# Tuning a minibinder against a MutT/nudix family protein

The target is a MutT/nudix family protein from Thermaceae, possibly a single domain of it.

Target sequence: MSPWERILLEEILSEPVRLVKERVRTHTGRELTYVYRPGPVAASFVLPVTERGTALLVRQYRHPTGKFLLEVPAGKVDEGETPEAAARRELREEVGAEAETLIPLPSFHPQPSFTAVVFHPFLALKARVVTPPTLEEGELLESLELPLTEVYALLAKGEIQDASTALTLFYAEPHLKRLGLL

The site spans target strands and loops, with hydrophobic residues such as L13, P16, L19, V35 and F114 alongside charged E15, K21 and R23. The 72-residue binder meets it mainly with two helices and a strand.

Starting binder: NDLRKYKTPKAVVNEIERLVRIWQARRAAGLNDDITRDTLQTILALIDYLGEFSRPGKGVIVYDGDPPTPDQ

Every structure here, and the effect of every change, is computed rather than measured. Each trial alters the working design, meaning the best binder so far.

## Trial 1: I61T and Q72E

Q: In which direction do I61T and Q72E shift predicted affinity?

A: Neither; it is likely unchanged, and the changes are dropped. On the binder's strand, threonine rests against target L32 as isoleucine does. Loop position 72 makes no lasting contact either way. Binder S54 loses its packing against target F114.

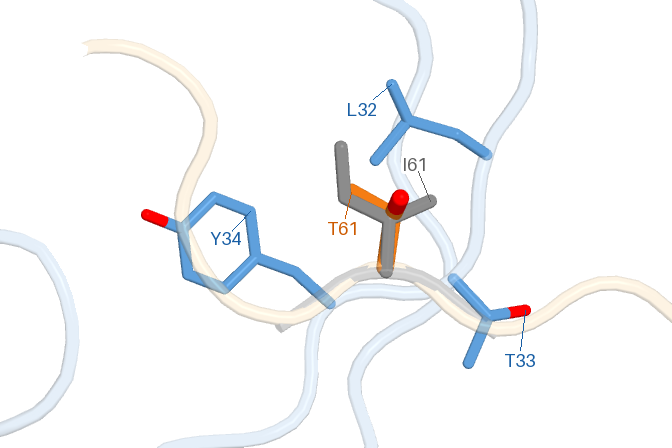
I61T with target L32, T33 and Y34; close-ups show the old side chain gray, the new one orange and target residues blue. These views use one predicted model apiece and draw its polar contacts as dashes; the text follows the consensus of the predictions, so the two can differ.

## Trial 2: L44F and D64Q

Q: Would L44F and D64Q be expected to raise or lower binding?

A: Lower it, most likely, so neither stays. Beforehand, L44 in the binder's second helix meets target P16, and loop residue D64 forms a salt bridge with target R23. The variant cannot be placed reliably, so crowding and a lost charge pair are only possible explanations.

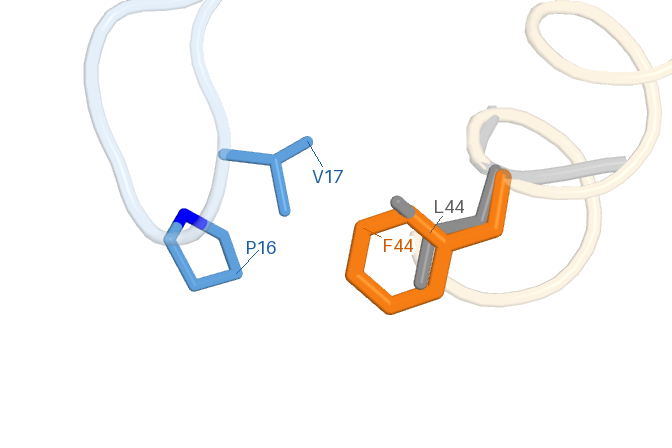
L44F with target P16 and V17.

## Trial 3: I47F and V60F

Q: Would I47F and V60F hurt the binder's grip?

A: Yes, predicted binding weakens greatly, and both are discarded. Binder I47, in the second helix, normally touches target L19, while V60 pairs backbones with target V35 and nestles against V35 and F114. Two aromatic rings may not fit, though the variant's placement is too uncertain to tell.

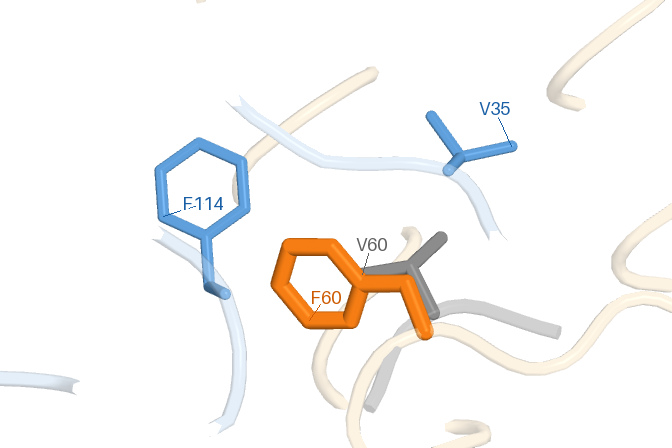
V60F with target V35 and F114.

## Trial 4: Q24R and Q72R

Q: Is the Q24R, Q72R variant worth synthesizing for tighter binding?

A: Probably not; predicted binding looks unchanged, and the working design stands. In the first helix, R24 gains a hydrogen bond to the backbone of target I12, where glutamine has no stable contact. Position 72 stays free, and binder S54 again leaves target F114. An added bond need not bring a net gain.

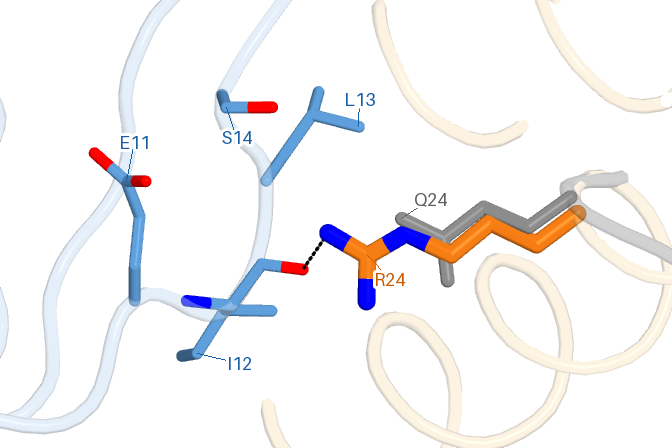
Q24R with target E11, I12, L13 and S14.

## Trial 5: D2E and Y63R

Q: Which way do D2E and Y63R move affinity?

A: Upward; predicted affinity rises, and both join the working design. Neither loop position holds a steady contact before or after, and binder S54 stops packing against target F114. The contacts do not explain the gain.

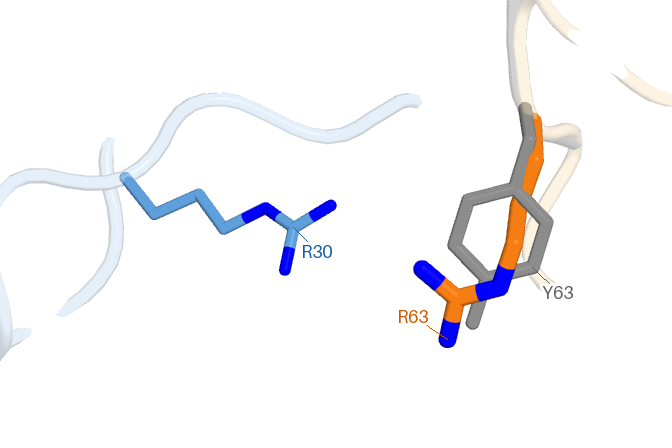
Y63R with target R30.

## Trial 6: G57S and V62L

Q: Relative to the working design, should G57S and V62L raise or lower binding?

A: They are predicted to lower it and are left behind. Loop position 57 loses its faint touch on target S113. On the strand, L62 keeps valine's backbone bond and packing with target T33 and also reaches K21 and V35, while binder L50 loses target V35. The longer side chain may displace existing packing.

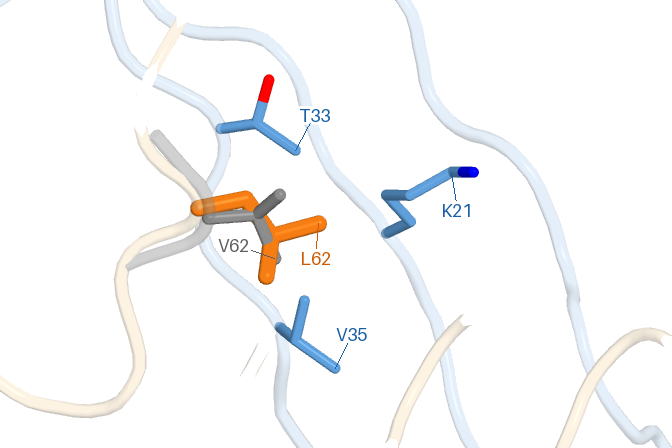
V62L with target K21, T33 and V35.

## Trial 7: I16W and G51K

Q: Would I16W and G51K loosen the binder's hold?

A: Yes, predicted binding falls sharply, so neither is kept. In the working design, first-helix I16 lies against target L19, and the backbone of second-helix G51 hydrogen-bonds to target Q111. Both replacements add bulk that may not fit, but the variant yields no trustworthy arrangement to inspect.

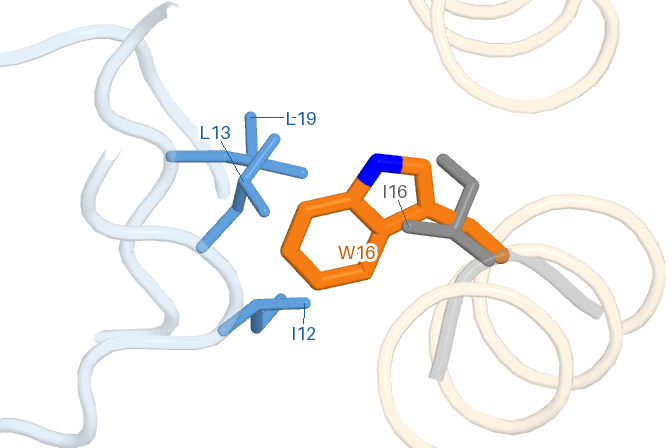
I16W, laid onto the earlier design's pose, with target I12, L13 and L19.

## Trial 8: I35E and P56D

Q: If tighter binding is the goal, is I35E with P56D worth making?

A: Likely yes; predicted binding improves, and both carry forward. Position 35 in the second helix and position 56 in a loop lack persistent target contacts before and after. The added negative charge might act indirectly, but no contact accounts for the result.

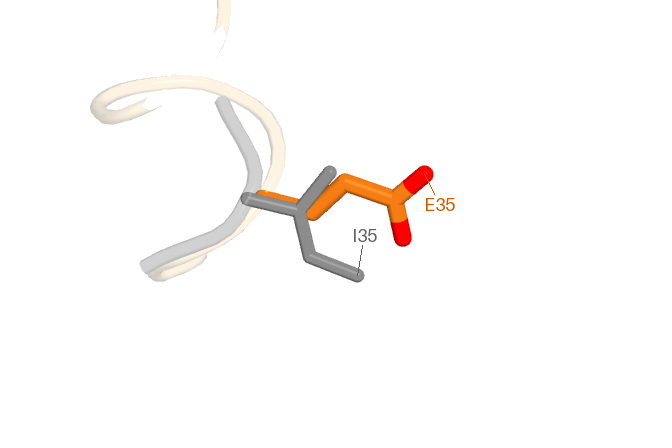
I35E, with no target residue close enough to draw.

## Trial 9: G51E and R55Y

Q: In which direction do G51E and R55Y shift affinity?

A: Upward, by prediction, and both second-helix changes are adopted. G51 only grazes target Q111 and F114, whereas E51 packs against F114, plausibly through its methylene groups. Y55 brushes target Q111, where arginine has no steady contact. Either change could supply the gain.

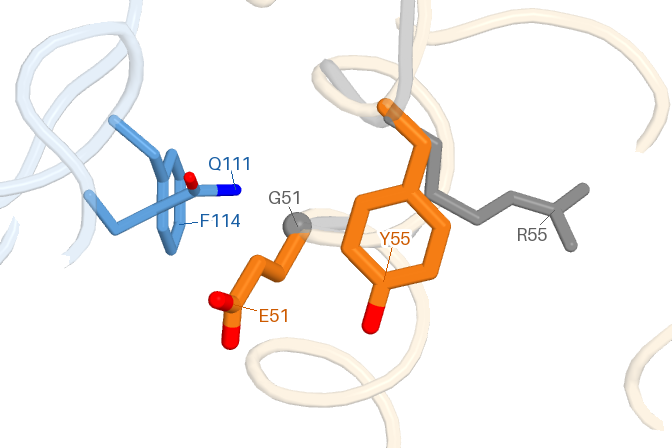
G51E and R55Y with target Q111 and F114.

## Trial 10: E51L and G57Y

Q: Would E51L and G57Y be expected to raise or lower binding?

A: Lower it, most likely by a lot, and both are dropped. L51 keeps target F114 and adds Q111, while Y57 skims target S113 as glycine does. However, binder S54 loses its backbone hydrogen bond to S113. Leucine's branching or the loss of a flexible glycine may distort this region.

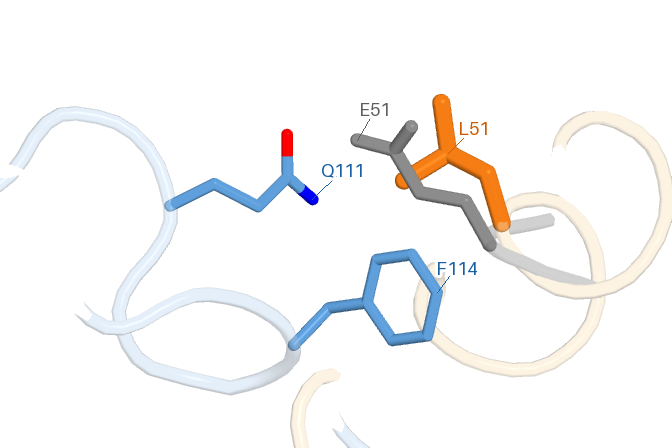
E51L with target Q111 and F114.

## Trial 11: E51S and V60M

Q: Would E51S and V60M hurt the binder's grip?

A: Yes, modelled binding is far weaker, so the working design stands. S51 still meets target F114, and M60 retains valine's backbone bond to target V35 and its packing with V35 and F114. These contacts leave the drop unexplained, although compact, strand-favoring valine may suit position 60 better.

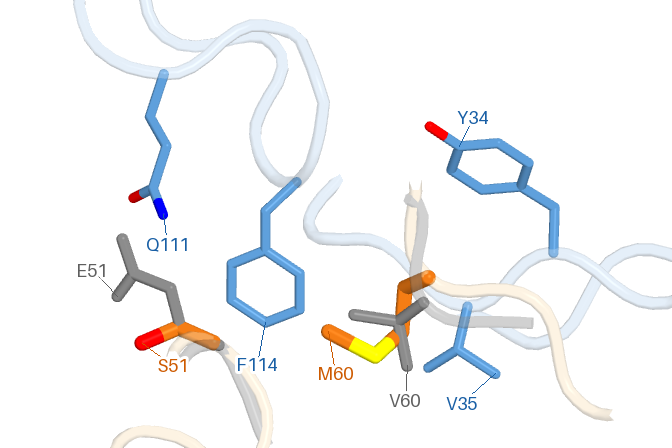
V60M and E51S with target Y34, V35, Q111 and F114.

## Trial 12: E51A and P68D

Q: Does E51A with P68D merit synthesis as a tighter binder?

A: Probably not; predicted binding is about level, and neither is retained. A51 preserves the packing against target F114, and loop position 68 remains unengaged. This suggests that position 51 can do without its charge.

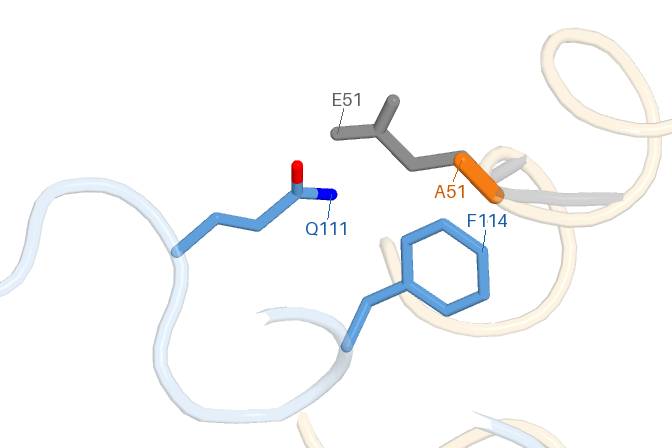
E51A with target Q111 and F114.

## Trial 13: E17W and S54D

Q: Which way do E17W and S54D push affinity?

A: Downward; predicted affinity drops steeply, and both are rejected. First-helix E17 normally touches target I12 and forms a salt bridge with K21, while second-helix S54 hydrogen-bonds to target Q111 and S113. Tryptophan cannot form that bridge, and aspartate may upset those bonds, but the variant has no dependable placement to confirm either cause.

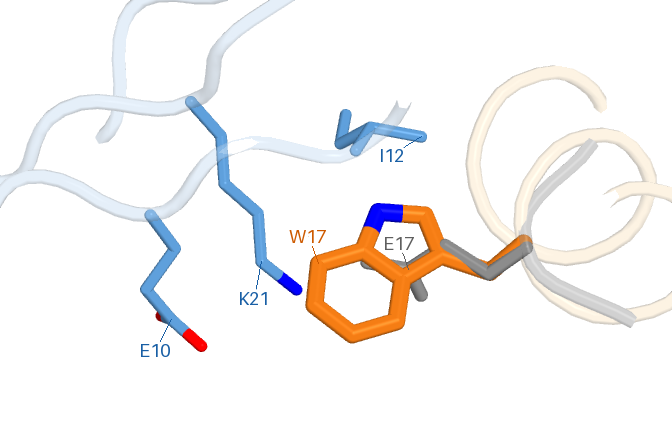
E17W, laid onto the earlier design's pose, with target E10, I12 and K21.

## Trial 14: V20F and D64W

Q: Should V20F and D64W raise or lower binding?

A: They are expected to lower it greatly, and neither stays. In the first helix, F20 keeps valine's contact with target L13, while W64 trades the salt bridge with target R23 for packing against L32. Binder W23 and I47 lose target L13 and L19, respectively, suggesting that added bulk unsettles both helices.

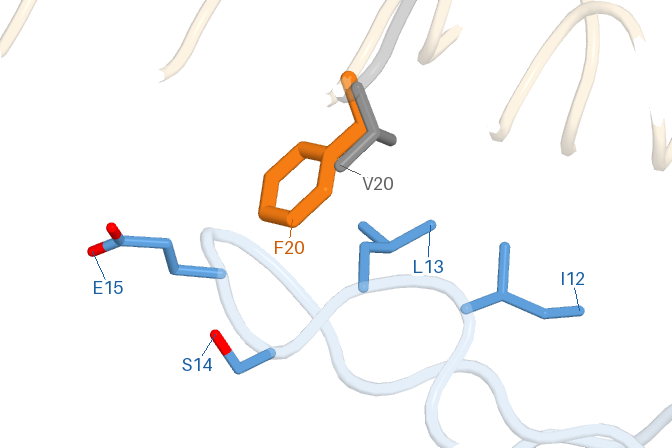
V20F with target I12, L13, S14 and E15.

## Trial 15: R63N and P68D

Q: Would R63N and P68D weaken the binder's hold?

A: No, predicted binding holds steady, and the working design stays as it is. Neither loop position engages the target consistently, before or after. Arginine itself therefore seems dispensable at position 63.

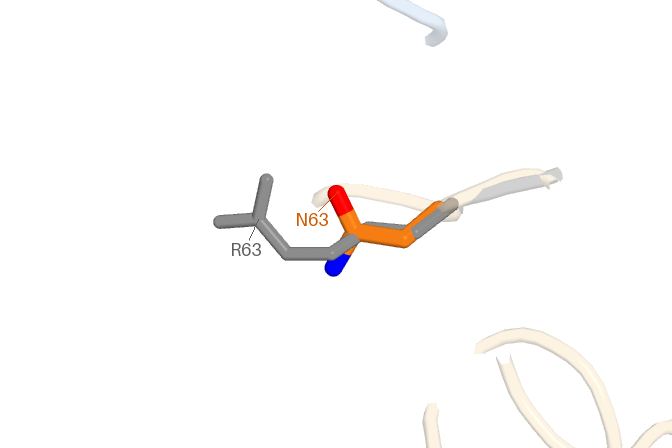
R63N, with no target residue close enough to draw.

## The final design

The best design comes from trial 9 and carries D2E, I35E, G51E, R55Y, P56D and Y63R. Its predicted binding is far better than the starting binder's, and its interface is modelled with confidence.

Final binder: NELRKYKTPKAVVNEIERLVRIWQARRAAGLNDDETRDTLQTILALIDYLEEFSYDGKGVIVRDGDPPTPDQ

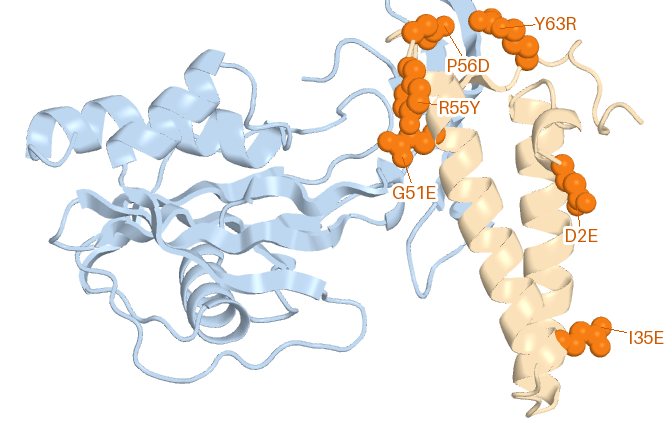
The final complex, with the target pale blue, the binder pale orange and side chains that differ from the start as orange spheres.

## What this target wants

The predictions favor an aliphatic core: binder I16, I47 and L50 against target L19, V13 against target V35, L40 and L44 against target P16, and V20, joined by aromatic W23, against target L13. On the binder's strand, they favor valines at 60 and 62, whose backbones pair with target V35 and T33.

Around this core, the favored design keeps salt bridges from binder E17, R27 and D64 to target K21, E15 and R23, respectively. Small, polar S54 bonds to target Q111 and S113, and glutamate or alanine at binder position 51 rests on target F114.

The predictions argue against enlarging core residues, giving up salt bridges or replacing binder G57, although paired changes leave individual blame uncertain. They appear to reward preserving the existing fit more than simply adding contacts.